# Mutating a nanobody against a HicB family antitoxin

The target, a bacterial HicB family antitoxin from a type II toxin-antitoxin system: MNTPTSLDPNDYEVLIRRRGETDYASYCPQLAIMIKGSAHEEVEEAMKKVVLDHIDSLKSSGSVTTEAH

The starting binder, a 126-residue nanobody: EVQLVESGGGLVQPGGSLRLSCAASGRTFNVLSTAWYRQAPGKGRELVAGISWDGRTKYADSVKGRFTISRDNAKNTLYLQMNSLRPEDTAVYYCVAKQVTVINGLPPVYEISEYWGQGTLVTVSS

The site has two parts: a largely hydrophobic strand at target residues A32 to K36, and a helix spanning target E42 to D53, where A46 lies among the charged E42, E45 and K49. The nanobody's CDR3 loop pairs with the strand through backbone hydrogen bonds, and all three CDRs reach the helix. Residues are numbered sequentially along each chain, not by an antibody scheme.

All structures and binding changes here are computed predictions, not measurements. Each trial mutates the template, meaning the best design so far, and is compared with it.

## Trial 1: W53E

Is binding to the target preserved in the W53E variant?

Result: No, predicted binding is greatly reduced. In the template, W53 of CDR2 lies against target K49 and L52. Glutamate could in principle pair with the lysine, but it gives up a broad hydrophobic ring, which is the likely cost. The variant cannot be placed reliably on the target, and W53 stays.

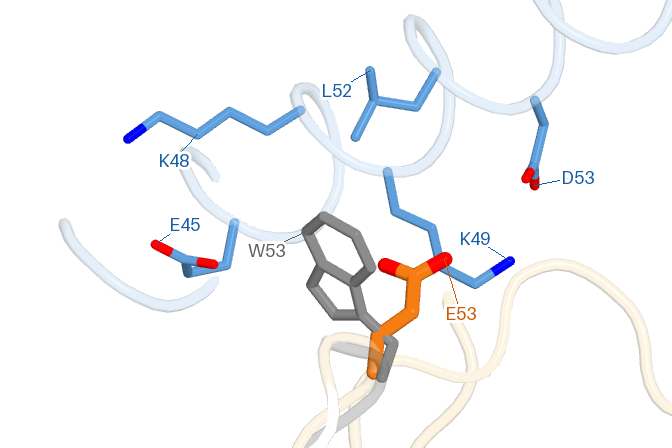
W53E laid onto the template's pose, with the old side chain gray, the new one orange, and target E45, K48, K49, L52 and D53 blue. In every panel, a dashed line is a polar contact in that particular model; the text counts only contacts that most of the models share.

## Trial 2: I112L

Is I112L something I'd regret ordering, binding-wise?

Result: Probably; predicted binding gets worse. I112 in CDR3 sits between strand and helix, touching target I35, E42, V43 and A46 while its backbone hydrogen-bonds to target K36. Leucine has the same size but branches differently, so shape seems to matter here, although the variant's pose is too uncertain to show how. The template keeps I112.

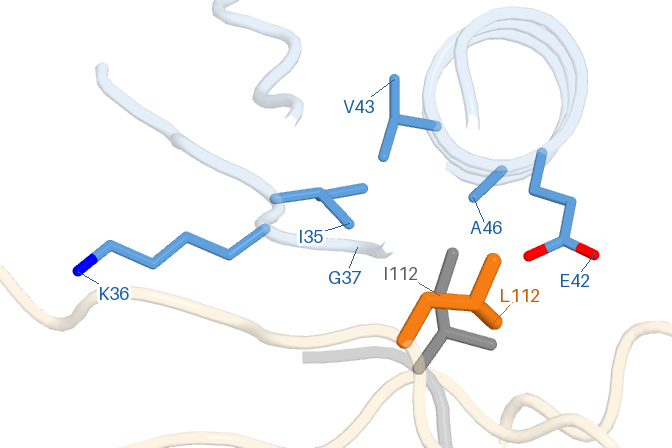
I112L among target I35, K36, G37, E42, V43 and A46.

## Trial 3: L32M, D54A and Y110F

What is your best estimate: do L32M, D54A and Y110F together strengthen, weaken or preserve binding?

Result: They weaken it greatly, by this prediction. In the template, L32 of CDR1 touches target A46 and K49, and D54 of CDR2 has no lasting contact. Y110 of CDR3 rests on target I33 and I35 and makes backbone hydrogen bonds with target M34 and K36.

The mutations add side-chain flexibility, remove a charge and remove a hydroxyl, respectively. No dependable pose emerges, and the loss cannot be assigned to any one of them. All three are dropped.

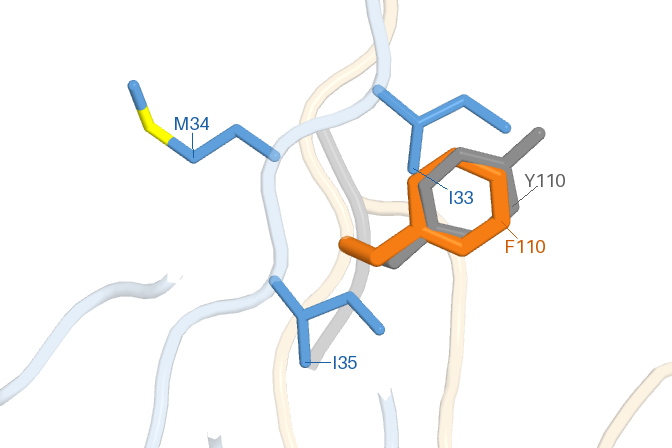
Y110F beside target I33, M34 and I35.

## Trial 4: W53F

Can you say whether W53F raises binding?

Result: It doesn't; predicted binding is about flat. Phenylalanine keeps the contact with target K49 but no longer reaches target L52. A smaller aromatic ring apparently covers enough of the lysine's hydrocarbon stem. The template is unchanged.

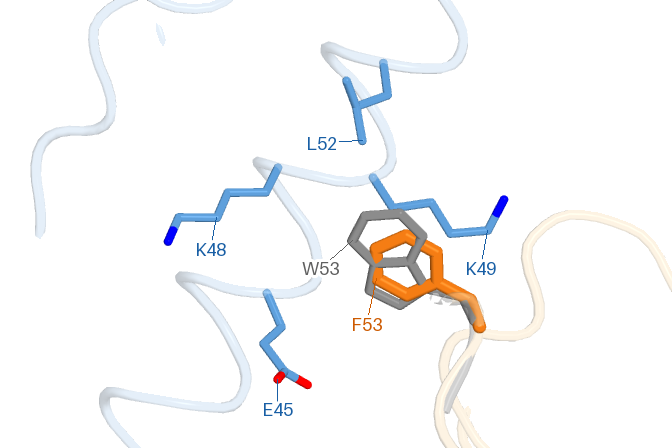
W53F facing target E45, K48, K49 and L52.

## Trial 5: V31S

Does the V31S variant preserve binding?

Result: Yes, it is essentially preserved in the prediction. V31 in CDR1 only grazes target K49, and so does serine. With so little contact, a small polar residue seems to serve as well as a small hydrophobic one. V31 stays.

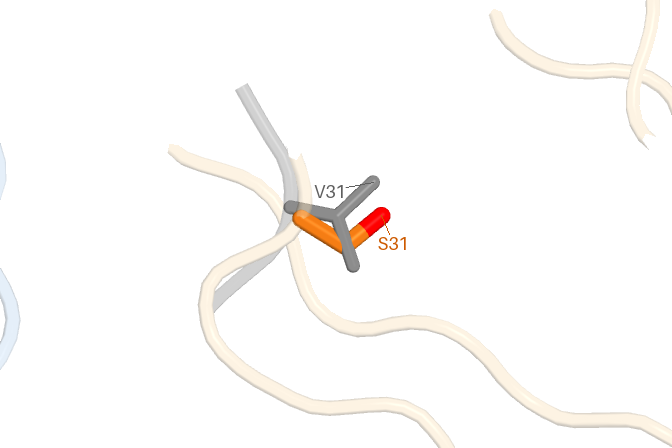
V31S, with no target residue close enough to draw.

## Trial 6: V100I

As far as binding goes, would I regret ordering V100I?

Result: No, it greatly improves predicted binding. V100 in CDR3 scarcely reaches target A46, whereas isoleucine, one carbon larger, settles against it. Alanine's small side chain leaves room on the helix surface, which the added carbon plausibly fills.

Elsewhere, binder P108 gains a backbone hydrogen bond with target M34, and binder L32 loses contact with target K49. The V100I variant becomes the template.

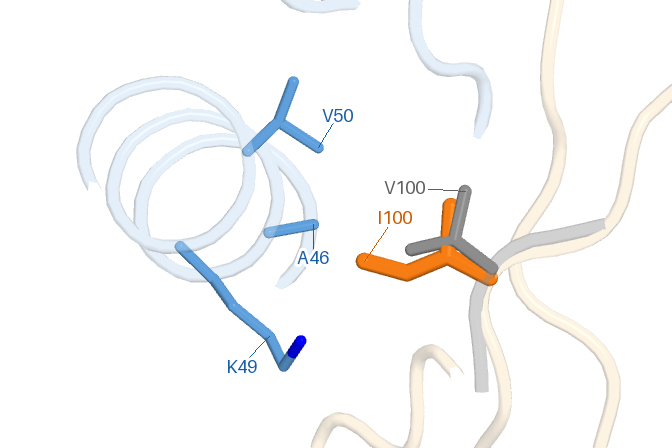
V100I beside target A46, K49 and V50.

## Trial 7: L106G

Would you expect L106G to strengthen, weaken or preserve binding?

Result: It is expected to preserve it. Neither leucine nor glycine at this CDR3 position holds a contact with the target, which probably explains why the side chain is dispensable. The mutation is not carried forward.

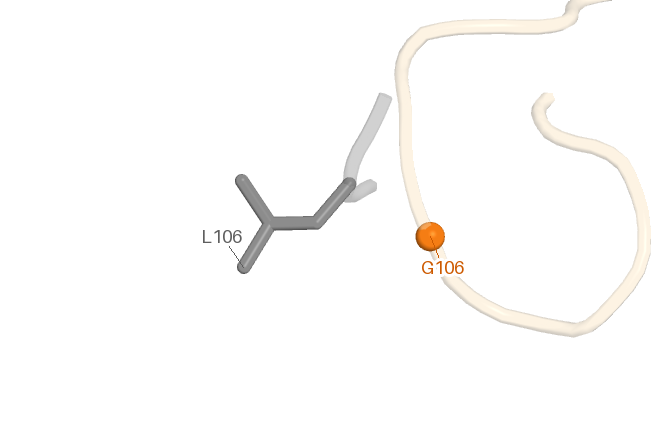
L106G, with the old binder laid onto the new pose and no target residue near enough to draw.

## Trial 8: P108N

Does P108N raise binding?

Result: It does, in the prediction. P108 in CDR3 leans on target I33 and hydrogen-bonds to the backbone of target M34. Asparagine keeps that bond but loses the packing here, so the contacts do not explain the gain. Removing proline's rigid ring may let the loop lie more easily along the strand. P108N joins the template.

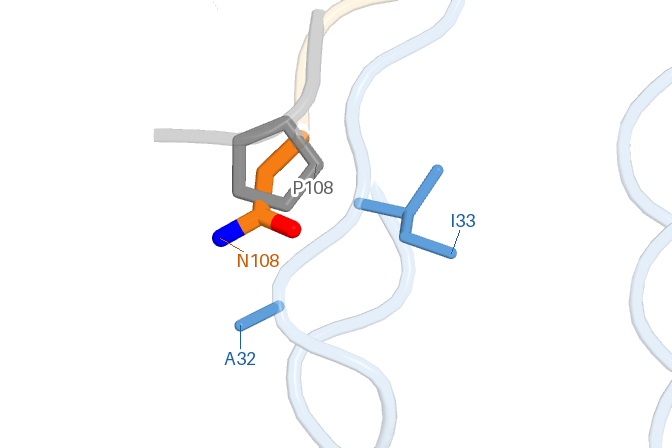
P108N next to target A32 and I33.

## Trial 9: L32Y

Is binding preserved with L32Y?

Result: No, predicted binding is reduced. L32 in CDR1 now touches target E45 and A46, and tyrosine keeps both while adding target K49. Touching more residues does not guarantee a better fit: the ring may be too bulky for this spot, though the contacts alone do not show that. L32 stays.

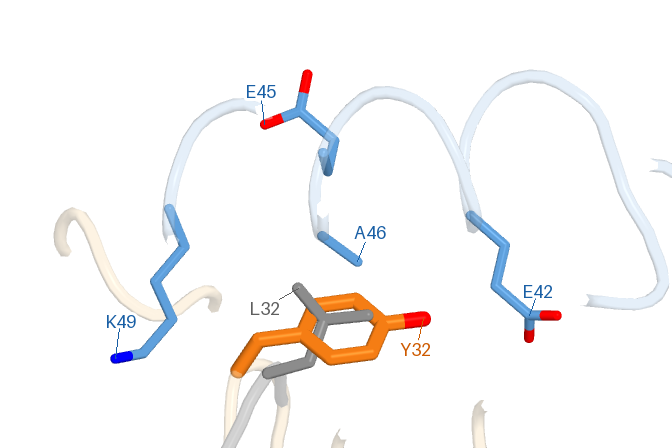
L32Y with target E42, E45, A46 and K49.

## Trial 10: W53A

Is W53A an order I'd regret, in terms of binding?

Result: Probably; predicted binding gets much worse. Alanine still touches target K49 but loses target L52, and binder L32 comes away from target E45. Phenylalanine also lost the L52 contact, on an earlier template, without penalty. The likelier cause is therefore the missing aromatic surface, which fits the glutamate result too. The template keeps W53.

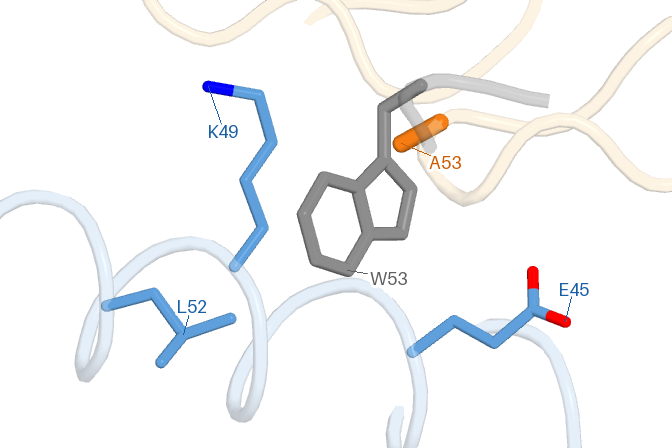
W53A facing target E45, K49 and L52.

## Trial 11: T34L, T101V and V102P

By your best estimate, do T34L, T101V and V102P together strengthen, weaken or preserve binding?

Result: They strengthen it, as modelled. Binder position 34 in CDR1 and positions 101 and 102 in CDR3 make no persistent target contact before or after. Elsewhere, binder V109 picks up contact with target M34, while binder Y110 loses target I35.

The effect is presumably indirect. Replacing two threonines with hydrophobic residues could improve the nanobody's internal packing, and proline could stiffen the loop, but no mutation can be credited alone. All three enter the template.

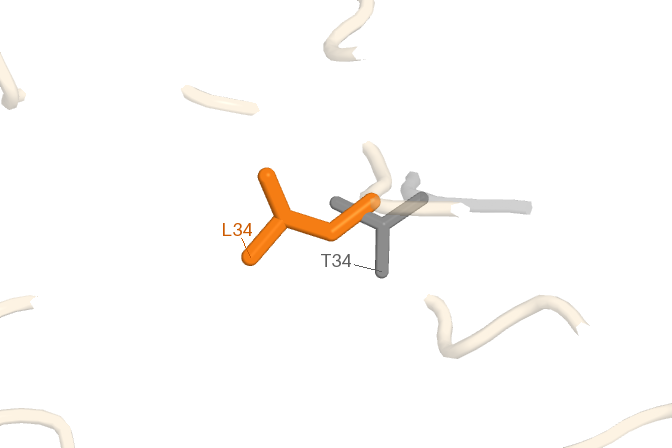
T34L, with no target residue within drawing range.

## Trial 12: V31D

Can you say whether V31D raises binding?

Result: It doesn't; it lowers predicted binding sharply. Where valine only brushes target K49, aspartate lies against it and forms a salt bridge, so the contacts do not account for the loss. One possibility is that the pairing fails to repay the cost of stripping water from a carboxylate. The template keeps V31.

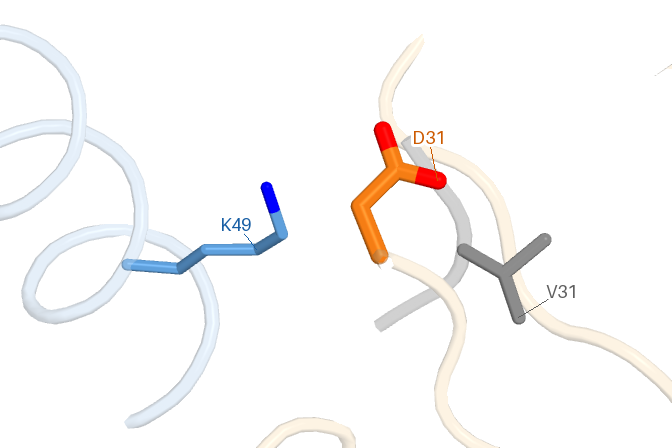
V31D near target K49, with the old binder laid onto the new pose.

## Trial 13: V31I

Is binding to the target preserved in the V31I variant?

Result: Yes, predicted binding is essentially preserved. Like valine and serine, isoleucine only skims target K49, while binder N108 loses a contact it makes with target I33 in the current template. Since all three uncharged residues fare alike, charge looks like aspartate's problem. The template is unchanged.

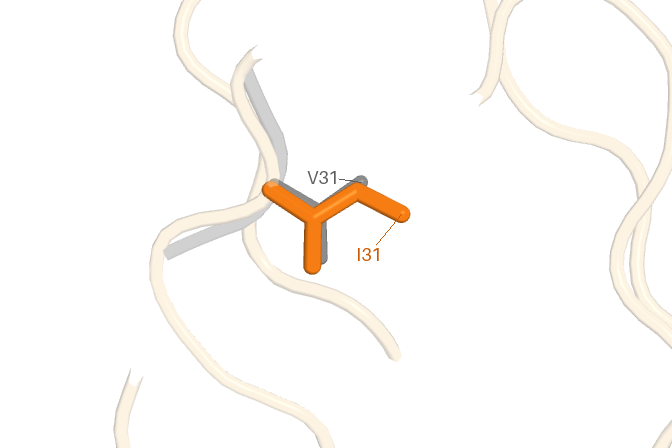
V31I, with no target residue near enough to show.

## Trial 14: I112R

Would I regret ordering I112R, binding-wise?

Result: Probably; predicted binding gets far worse. Binder I112 nestles among target I35, E42, V43 and A46, whereas the arginine variant has no trustworthy pose. Target E42 offers an opposite charge, but a long, charged side chain probably cannot fit a mostly hydrophobic niche where even leucine does worse. I112 stays.

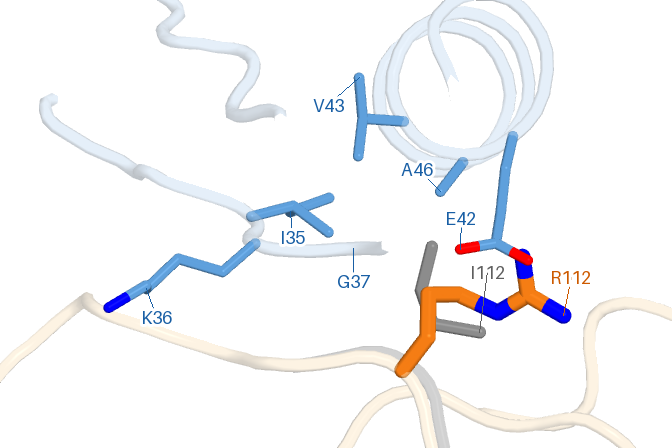
I112R among target I35, K36, G37, E42, V43 and A46.

## Trial 15: S113K

Do you estimate that S113K strengthens, weakens or preserves binding?

Result: It preserves it, by this prediction. Although it neighbors binder I112 in CDR3, neither serine nor lysine engages the target steadily. The side chain probably points away from the interface, leaving room for a charge. The template keeps S113.

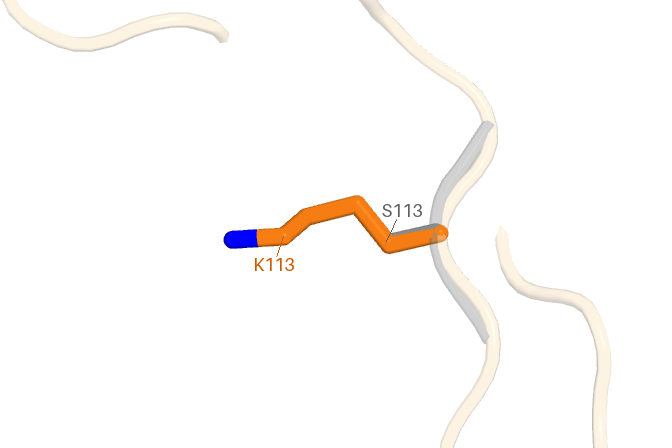
S113K, with no target residue close enough to appear.

## Trial 16: N108E

Does N108E raise binding?

Result: It doesn't; computed binding stays about level. Glutamate keeps the backbone hydrogen bond with target M34 and gives up asparagine's contact with target I33. This fits the idea that the position works mainly through its backbone, and that the earlier gain came from replacing proline. N108 stays.

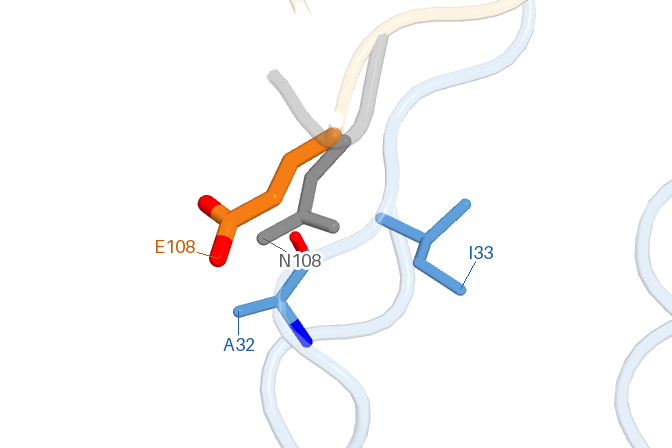
N108E next to target A32 and I33.

## Trial 17: V109E

Does binding hold up in the V109E variant?

Result: Yes, it is predicted to be essentially preserved. Like valine, glutamate at this CDR3 position rests on target M34, probably through its hydrocarbon stem. Binder I103 gains contact with target K36, and binder N108 loses target I33. The mutation is not carried forward.

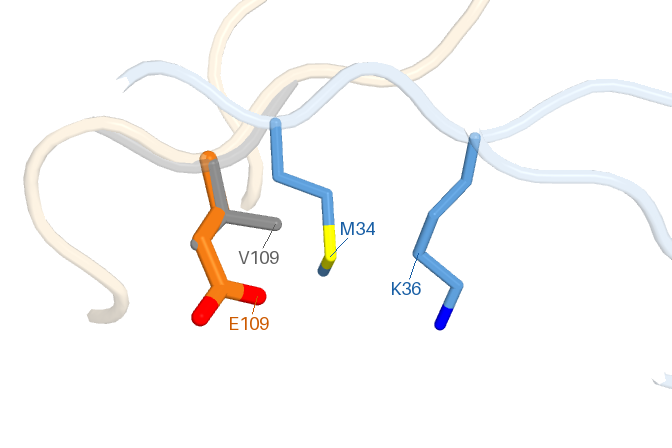
V109E beside target M34 and K36.

## The design with T34L, V100I, T101V, V102P and P108N

The best design overall is the template set in trial 11. It is predicted to bind far better than the start, and its interface is modelled with confidence.

Its sequence: EVQLVESGGGLVQPGGSLRLSCAASGRTFNVLSLAWYRQAPGKGRELVAGISWDGRTKYADSVKGRFTISRDNAKNTLYLQMNSLRPEDTAVYYCVAKQIVPINGLPNVYEISEYWGQGTLVTVSS

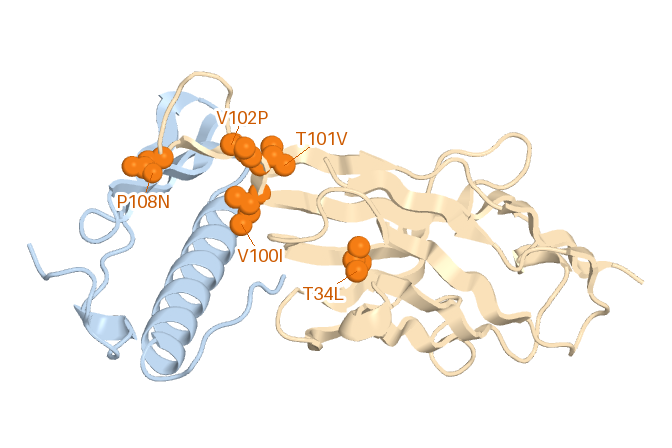
The whole final complex, with the target pale blue, the binder pale orange and the side chains that differ from the start as orange spheres.

## What does this target want from a binder?

On the helix, the predictions favor closely fitted hydrophobic side chains: isoleucine at binder position 100 against target A46, isoleucine at binder 112 between helix and strand, and an aromatic ring at binder 53 over target K49. Leucine suits binder position 32 better than tyrosine. Salt bridges from binder R56 to target E45 and from binder K98 to target E42 appear in both the starting and final designs, though no trial tests them.

Along the strand, the favored design pairs the backbone of binder N108, Y110 and I112 with that of target M34 and K36. Asparagine or glutamate serves at binder 108, and valine or glutamate at 109. Away from the contacts, binder L34, V101 and P102 are favored as a set, while positions 106 and 113 tolerate the substitutions tried.

In the binder, the predictions argue against losing the ring at 53, placing leucine or arginine at 112, keeping proline at 108, and combining L32M, D54A and Y110F. They also disfavor adding a charge simply because an opposite one lies nearby: V31D, W53E and I112R all sharply weaken predicted binding.